The surface covered by this antibody Fv was a mostly helical patch on an IclR family transcriptional regulator from Streptomyces, where charged side chains lay beside small nonpolar ones. All structures and outcomes described here were computed rather than measured.

Target sequence: MGADHSQKDSTPTLIGSVQRALRLVEAMHAEGEATAKRLSRVTGIPLPTVYHLLRTLSHEGYVRREHGAFRLAEDLPLAS

Starting Fv: VH: QITLKESGPTLVKPTQTLTLTCTVSGFSLKSKEVHWIRQPPGKALEWLGVIFLFDRTEYNAAFMSRLTITKDNSKNQVVLTMNNMDPVDTATYYCARAMTVGAALAYWGQGTLVTVSS VL: DIQMTQSPSSLSASVGDRVTITCKASQDIDNDLAWYQQKPGKAPKLLIYDASNRHTGVPDRFSGSGYGTDFTFTISSLQPEDIATYFCQQYDELPFTFGQGTKLEIK

Predicted starting complex, target first:
């Protein structure tokens, strides 16, 4: 079965959950800190999905939660 | 210092399209959303819509069919376009920005009165 | 849409009086409520955010309270420069909605 090599097939495949996580990171950077509800409004991501992504980002050390608000961690978990 | 200023026509005829420009200073449109709000003479404020970072927009359903908000980050401009103007659309139009931390609208332009009449 | 019902619609008081204005939301908005002052021909000025926090530079005679649906704005000792119209506004959900305003006069 041959592959379709038209110009339309060159359109990159994007992973939605990665895009949404990056939107949250950018929104938290712009805001300094924000509630999940605020992040949902700014990004357009449904609130349940925002919580799931924030939990993953927090688990991986990119996000901190304090007093009901979320912010980017000051030290990124990047190992050499 | 954060400032916003509305500019555009003050008189528009019925059925014409209104275009207003909000010019901002002291912050980046890449980092903060801008809202459009209007106030008919002697009446309550009405929220029209917002353009967020990433060019995402939300509109008040009552105006959604006639309303477009766009921006140019490099020019520090947010543009409101409202089609098919009617005398009931006569109002002072404001652009506004939220607090640095929080969602309350702390920064407002001076407003521009737009009159729609024959 | 969340309706914001403000009372009273107008109010006359003397310098030094305690003034109270109320705002009711048609549904629970937590504390996502702001109070604004607007003088004739001017844009609204933010006084109170998150129902009870004074914005930077706002005199401490202005205060707010409430959570859920019932909110109160208070001027503890009215000053001559406080002549204005006062509005509440919810930002719990879009579209943002505003109270109809309370016109405050000094007698």
């Amino acid at each position: 079965m041959g592959a379709d090599h038209s110009q339309k097939d060159s359109t990159p495949t994007l992973i939605g959950s990665v895009q949404r996580a990056l939107r949250l990171v950018e929104a938290m950077h712009a805001e300094g800190e924000a509630t999940a509800k605020r992040l949902s409004r700014v990004t357009g991501i449904p609130l349940p999905t925002v919580y799931h992504l924030l939990r993953t980002l927090s688990h991986e050390g990119y996000v901190r939660r304090e007093h009901g608000a979320f912010r980017l961690a000051e030290d990124l978990p990047l190992a050499s | 210092q954060i400032t916003l200023k509305e500019s555009g026509p003050t008189l528009v005829k019925p059925t014409q399209t209104l275009t207003l420009t909000c010019t901002v200073s002291g912050f980046s449109l890449k980092s903060k959303e801008v809202h459009w709000i209007r106030q008919p003479p002697g009446k309550a404020l009405e929220w029209l819509g917002v353009i967020f970072l990433f060019d995402r927009t939300e509109y008040n359903a009552a105006f959604m069919s006639r309303l477009t908000i766009t921006k140019d980050n490099s020019k520090n401009q947010v543009v409101l376009t409202m089609n098919n103007m009617d005398p009931v659309d006569t109002a002072t139009y404001y652009c506004a920005r939220a607090m640095t931390v929080g969602a309350a609208l702390a920064y407002w332009g001076q407003g521009t009165l737009v009159t729609v009449s024959s | 849409d969340i309706q914001m019902t403000q009372s009273p619609s107008s109010l006359s008081a003397s310098v030094g009086d305690r003034v109270t204005i109320t705002c009711k939301a048609s549904q629970d908005i937590d504390n996502d409520l702001a109070w604004y002052q607007q003088k004739p021909g001017k844009a609204p000025k933010l006084l109170i955010y998150d129902a009870s926090n004074r914005h930077t530079g706002v005199p401490d005679r202005f205060s707010g309270s409430g959570y859920g649906t019932d909110f109160t704005f208070t001027i503890s000792s009215l000053q001559p420069e406080d002549i204005a119209t006062y509005f509440c506004q919810q930002y719990d959900e879009l579209p943002f909605t505003f109270g109809q305003g309370t016109k405050l006069e000094i007698k």

Residues were numbered sequentially along each chain, not by an antibody scheme. Each variant was made from the best design so far, called the template, and compared with it.

The first variant carried heavy-chain L53M in CDR-H2, where the leucine had rested against target V42. It ranked better and became the template. The methionine kept V42 and also reached target A27 and A30, probably because its longer, unbranched side chain could span these small nonpolar residues.

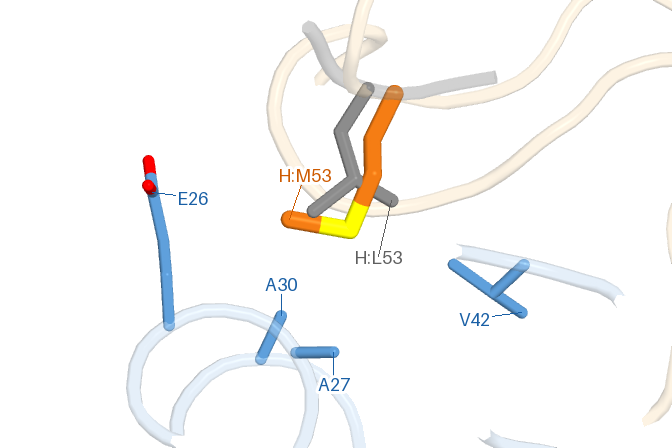
Heavy-chain L53M, with the old side chain in gray, the new one in orange, and target E26, A27, A30 and V42 in blue. The close-ups each come from a single predicted structure, whose polar contacts are dashed; some don't hold up in repeat predictions, and the text doesn't count them.

Light-chain L94F replaced a CDR-L3 leucine that lay against target R41. Predicted binding was weaker, and the leucine stayed. The phenylalanine met the same arginine, apparently adding bulk without finding another partner.

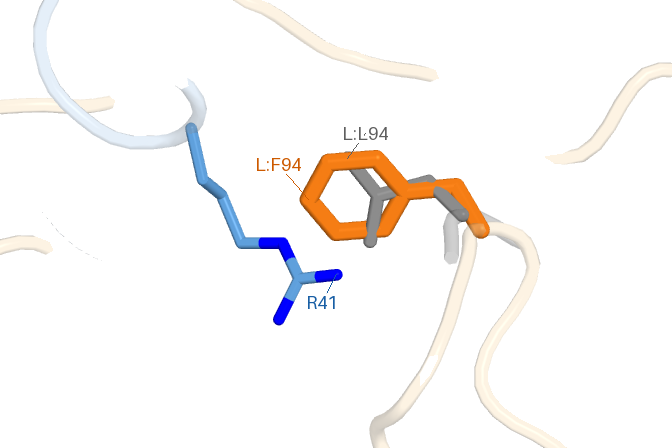
Light-chain L94F beside target R41.

In CDR-H3, heavy-chain A103D changed an alanine that only grazed target R38 and R41. This variant scored above the template and replaced it. The aspartate lay against R38 and formed salt bridges with both arginines. A carboxylate within reach of two positive groups was the likely source of the gain.

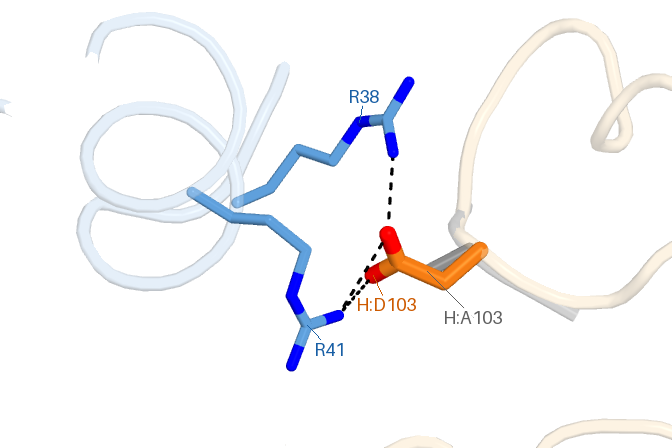
Heavy-chain A103D with target R38 and R41.

Heavy-chain A98S + light-chain Y91D altered an alanine with no lasting target contact and a tyrosine whose backbone hydrogen-bonded to target R41. The pair ranked better, and both were kept. The serine brushed target R38, the aspartate preserved the backbone bond, and heavy-chain D103 now packed against R41. A closer fit around that arginine may have helped, but neither change could be credited alone.

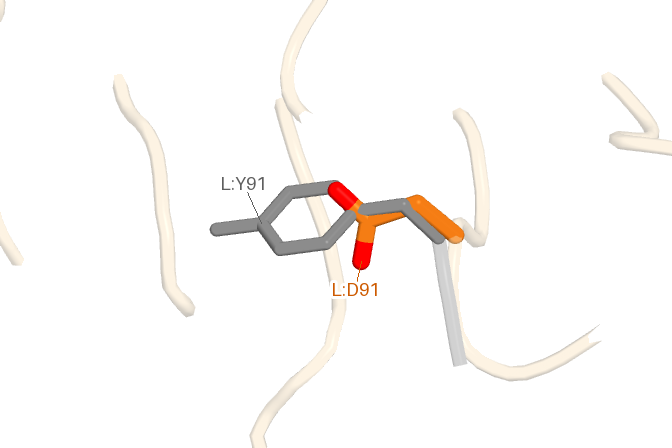
The site of light-chain Y91D.

Light-chain F96Y added a hydroxyl to a ring at the fringe of target R41. Predicted binding was essentially unchanged, so the template stood. The tyrosine made the same marginal contact, with no evident use for its hydroxyl.

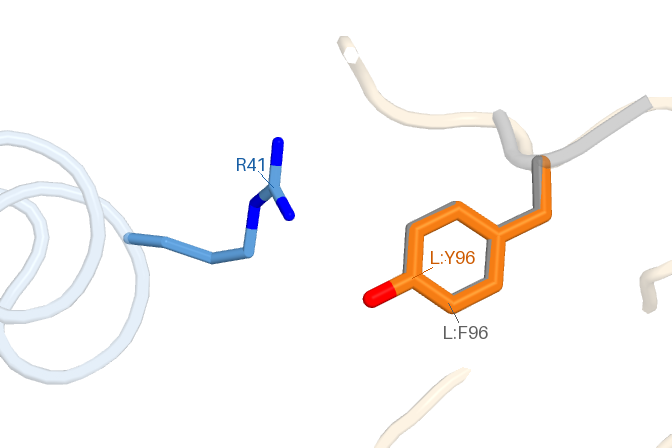
Light-chain F96Y near target R41.

Heavy-chain G102Y + light-chain F96L changed residues in light contact with target R38 and R41, respectively. The variant scored below the template and was set aside. Neither new side chain held a steady contact with the target. Losing such faint contacts explained little, although replacing glycine may have restricted the shape of CDR-H3.

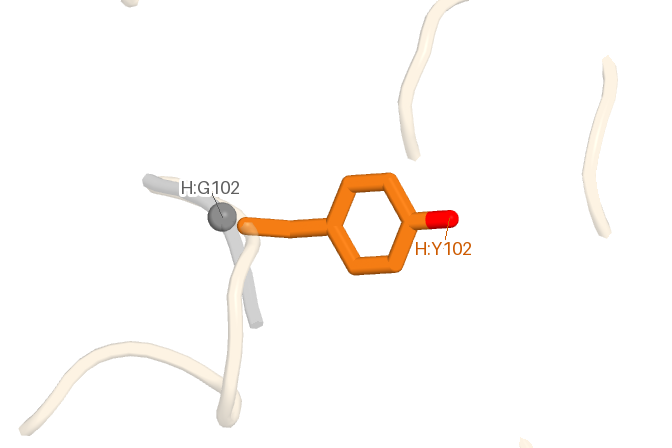
The site of heavy-chain G102Y.

Heavy-chain F52K replaced a CDR-H2 ring that packed against target R41 and V42. It ranked far worse, and the complex could not be modelled with confidence. No contacts could therefore be read, but exchanging a nonpolar face for a positive charge beside an arginine was plausibly unfavorable.

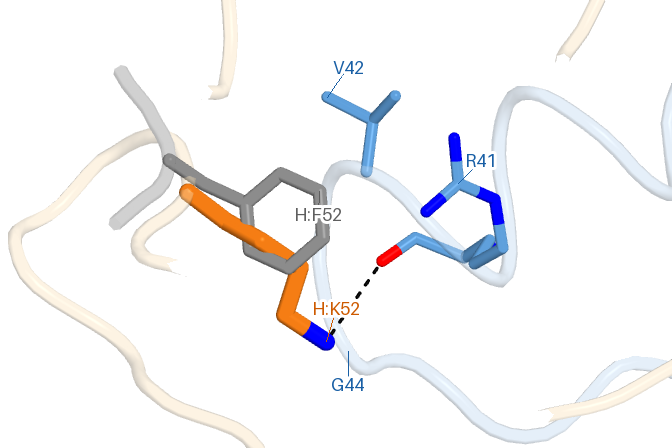
Heavy-chain F52K with target R41, V42 and G44.

Heavy-chain F52Q put a neutral amide in place of the same ring over target R41 and V42. Predicted binding was far weaker. The glutamine retained V42 but lost R41, suggesting that the ring's packing mattered even when no charge was introduced.

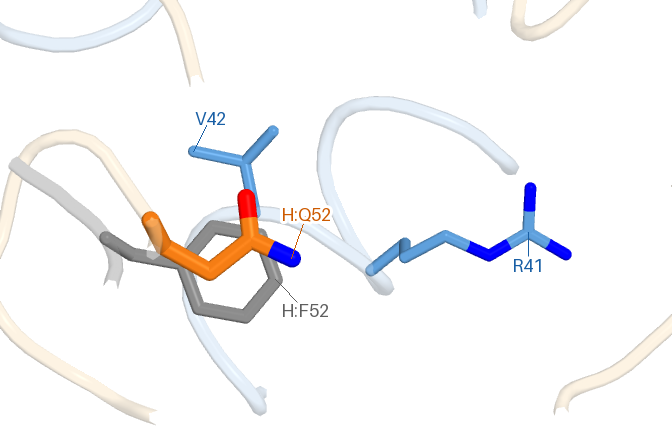
Heavy-chain F52Q beside target R41 and V42.

In heavy-chain R56Y + T100R, the original arginine had hydrogen-bonded to the backbone of target R41 and V42 and lain against T43 and G44, while the threonine had skimmed target E31. The combination ranked worse. The tyrosine kept the packing without the hydrogen bonds, and the new arginine bonded to the backbone of E31. Heavy-chain M53 also lost target A30 and V42, and heavy-chain F54 lost target A27. The new bond seemingly could not offset a looser CDR-H2.

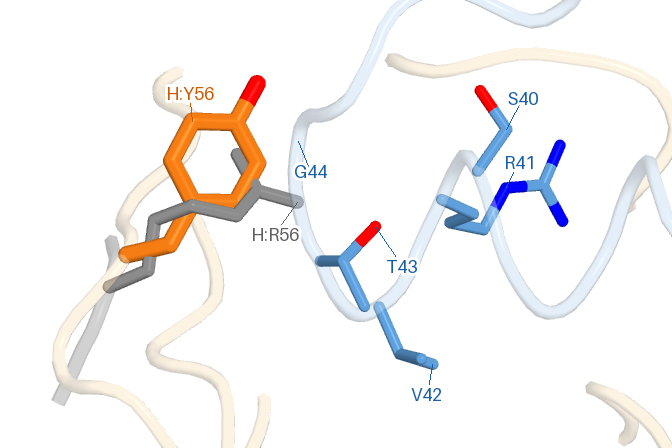
Heavy-chain R56Y with the target segment from S40 to G44.

Heavy-chain F52M exchanged the ring on target R41 and V42 for a flexible nonpolar side chain. It scored below the template. The methionine held only R41. Heavy-chain S31 gained contact with target A30, but heavy-chain F54 and D103 lost their packing on target A27 and R41, respectively. Nonpolar character alone appeared insufficient to replace a broad, rigid ring.

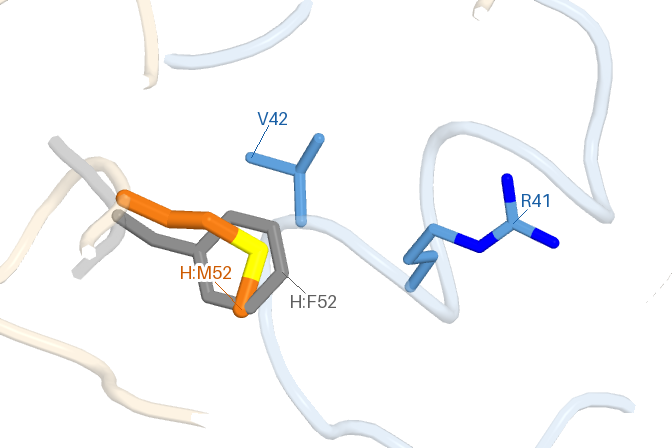
Heavy-chain F52M with target R41 and V42.

Heavy-chain E33Y + light-chain D92L removed two carboxylates. The glutamate had formed a salt bridge with target R38 while sitting near the like charge of target E31. The aspartate had paired with target K37 and made backbone hydrogen bonds to K37 and R41. Predicted binding was weaker. The tyrosine hydrogen-bonded to R38 and packed against it and target V42, whereas the leucine kept only the backbone bond to R41. Packing on R41 was gained by light-chain L94 and lost by heavy-chain D103. The two salt bridges were probably worth more together than the contacts that replaced them.

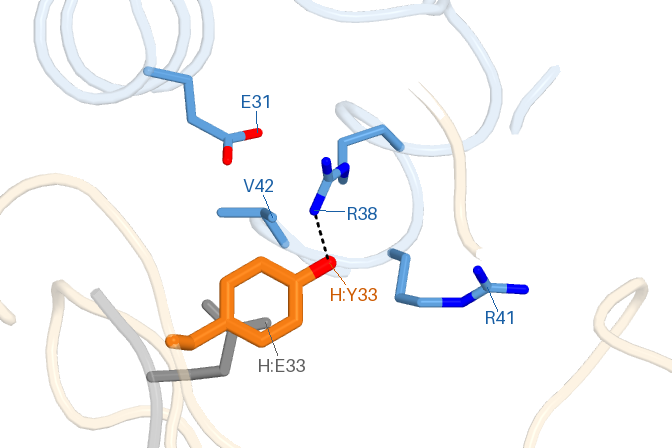
Heavy-chain E33Y among target E31, R38, R41 and V42.

Heavy-chain M53I + G102T changed the methionine spanning target A27, A30 and V42 and the glycine that grazed target R38. This variant ranked far worse. The isoleucine reached only V42, the threonine remained marginal to R38, and heavy-chain K32 lost its salt bridge with target E31, although light-chain L94 gained packing on target R41. The shorter reach echoed that of the starting leucine, but the threonine may have shared in the cost.

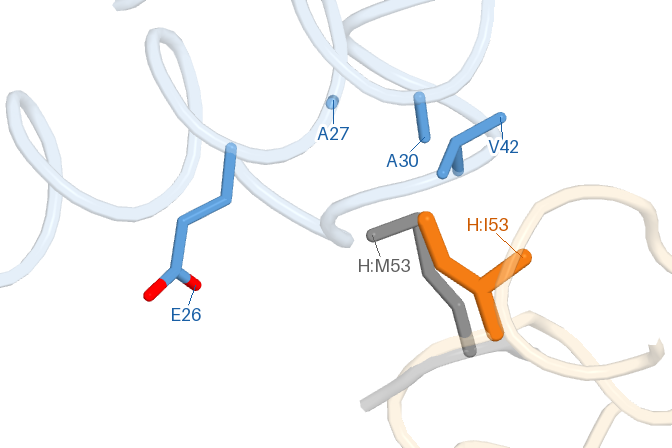
Heavy-chain M53I with target E26, A27, A30 and V42.

Heavy-chain F52A + L105F removed the ring from target R41 and V42 and enlarged a leucine that had no consistent target contact. The pair scored far below the template. The alanine touched only V42, and the new phenylalanine found no steady partner on the target. Among other rearrangements, heavy-chain E33 gained a salt bridge with R41, while heavy-chain K32 traded its bridge with target E31 for a hydrogen bond to that residue's backbone. Loss of the ring was a plausible cause, though not isolated here.

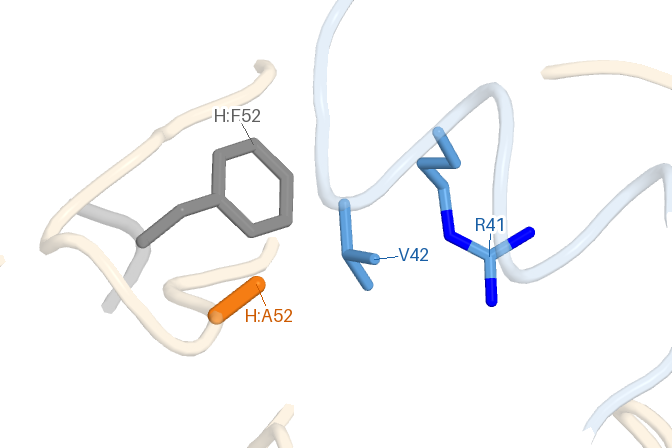
Heavy-chain F52A beside target R41 and V42.

Heavy-chain F52D placed a carboxylate where the ring had covered target R41 and V42. It ranked worse. The Fv shifted on the target, leaving the aspartate in faint contact with V42. Heavy-chain E33 bridged to R41 and heavy-chain S31 bonded to the backbone of target A30, but heavy-chain M53 lost target A27 and A30. The ring may thus have helped to seat the whole loop.

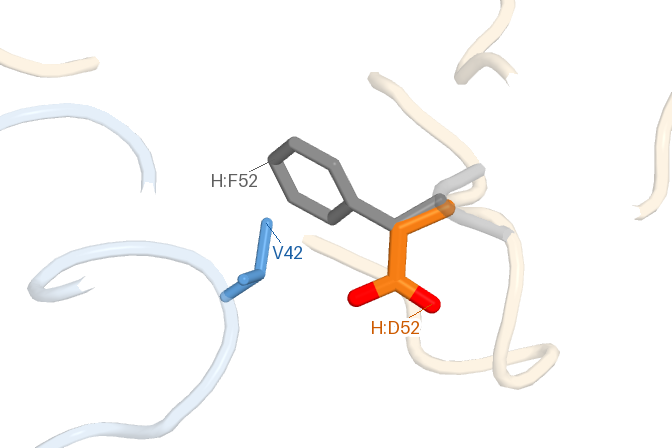
Heavy-chain F52D near target V42, with the old binder laid onto the new pose.

Heavy-chain S98V + V101G changed two peripheral CDR-H3 residues, a serine that brushed target R38 and a valine that brushed target E31 and E33. Predicted binding was stronger, and this variant became the template. The new valine was still marginal to R38, and the glycine had no lasting target contact, so the contacts did not explain the gain.

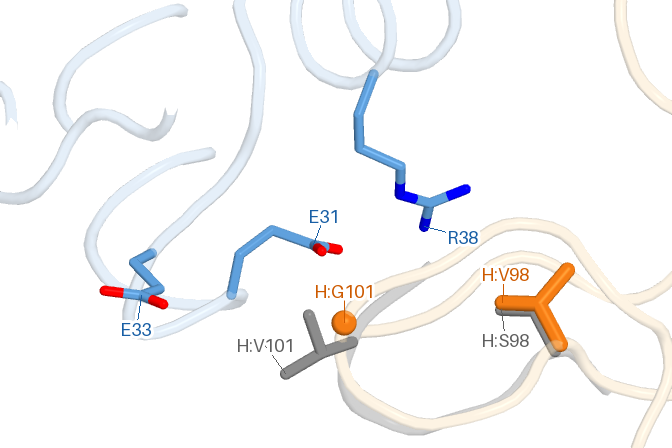
Heavy-chain S98V + V101G with target E31, E33 and R38.

Heavy-chain F52D was then made on this template, in which the ring still lay on target R41 and V42. The variant ranked far worse and yielded no reliable model of the complex. As before, a charge complementary to the arginine seemed no substitute for packing.

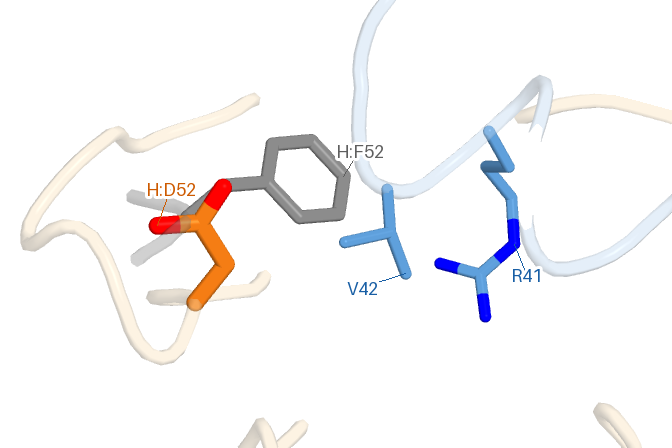
Heavy-chain F52D with target R41 and V42.

Heavy-chain F54E replaced a CDR-H2 ring in contact with target R23, E26, A27 and T43. Predicted binding was far weaker. The glutamate lost that packing and sat near the negative charge of E26. Heavy-chain M53 also lost target E26, A27 and A30, although heavy-chain R56 gained a bond to the backbone of target V42. Repulsion and lost nonpolar surface probably acted together.

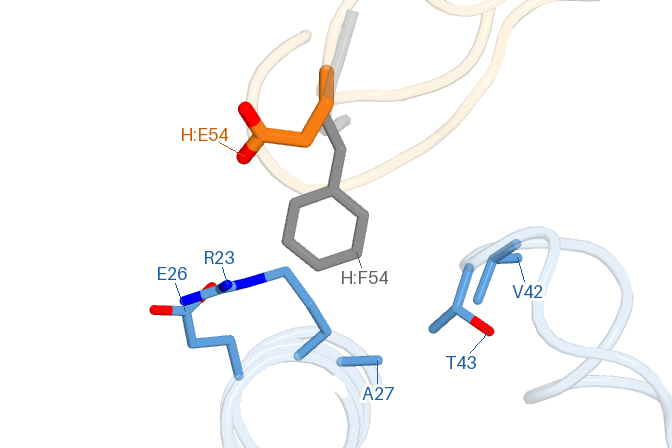
Heavy-chain F54E among target R23, E26, A27, V42 and T43.

The best design overall carried heavy-chain L53M + A98V + V101G + A103D and light-chain Y91D. It ranked far better than the starting Fv, and its interface was predicted with confidence.

Final Fv: VH: QITLKESGPTLVKPTQTLTLTCTVSGFSLKSKEVHWIRQPPGKALEWLGVIFMFDRTEYNAAFMSRLTITKDNSKNQVVLTMNNMDPVDTATYYCARVMTGGDALAYWGQGTLVTVSS VL: DIQMTQSPSSLSASVGDRVTITCKASQDIDNDLAWYQQKPGKAPKLLIYDASNRHTGVPDRFSGSGYGTDFTFTISSLQPEDIATYFCQQDDELPFTFGQGTKLEIK

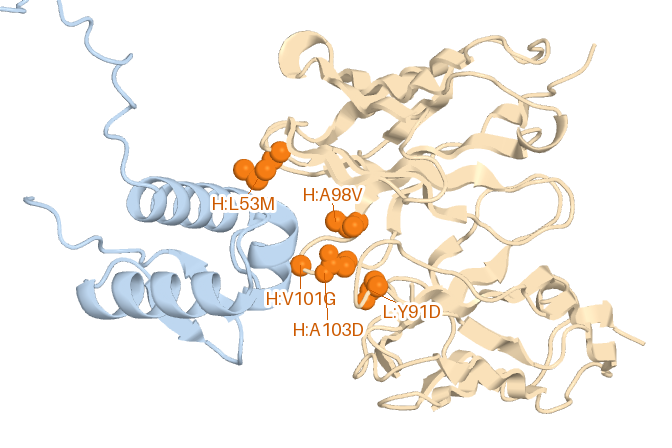
The final complex, with the target in pale blue, the binder in pale orange and the side chains that differ from the start as orange spheres.

Against this target, the predictions favored nonpolar packing from CDR-H2 alongside acidic partners for the basic residues. The packing came from a phenylalanine at heavy-chain 52 over target R41 and V42, a long methionine at heavy-chain 53 reaching target A27 and A30, and another phenylalanine at heavy-chain 54 beside target R23 and E26. An aspartate at heavy-chain 103 engaged both target R38 and R41, while heavy-chain E33 paired with R38, and light-chain D32 and D92 with target K37. Heavy-chain K32 paired with target E31, and heavy-chain R56 hydrogen-bonded to the target backbone. Of these charged positions, only heavy-chain 103 was changed in isolation.

The predictions disfavored every replacement tried for heavy-chain F52, an acid at heavy-chain 54, and a short, branched side chain at heavy-chain 53. Combinations that removed the salt bridges to target K37 and R38, replaced heavy-chain R56 or enlarged heavy-chain G102 also ranked worse. Added negative charge was favored where it could reach the target's arginines, but not at the expense of the CDR-H2 rings.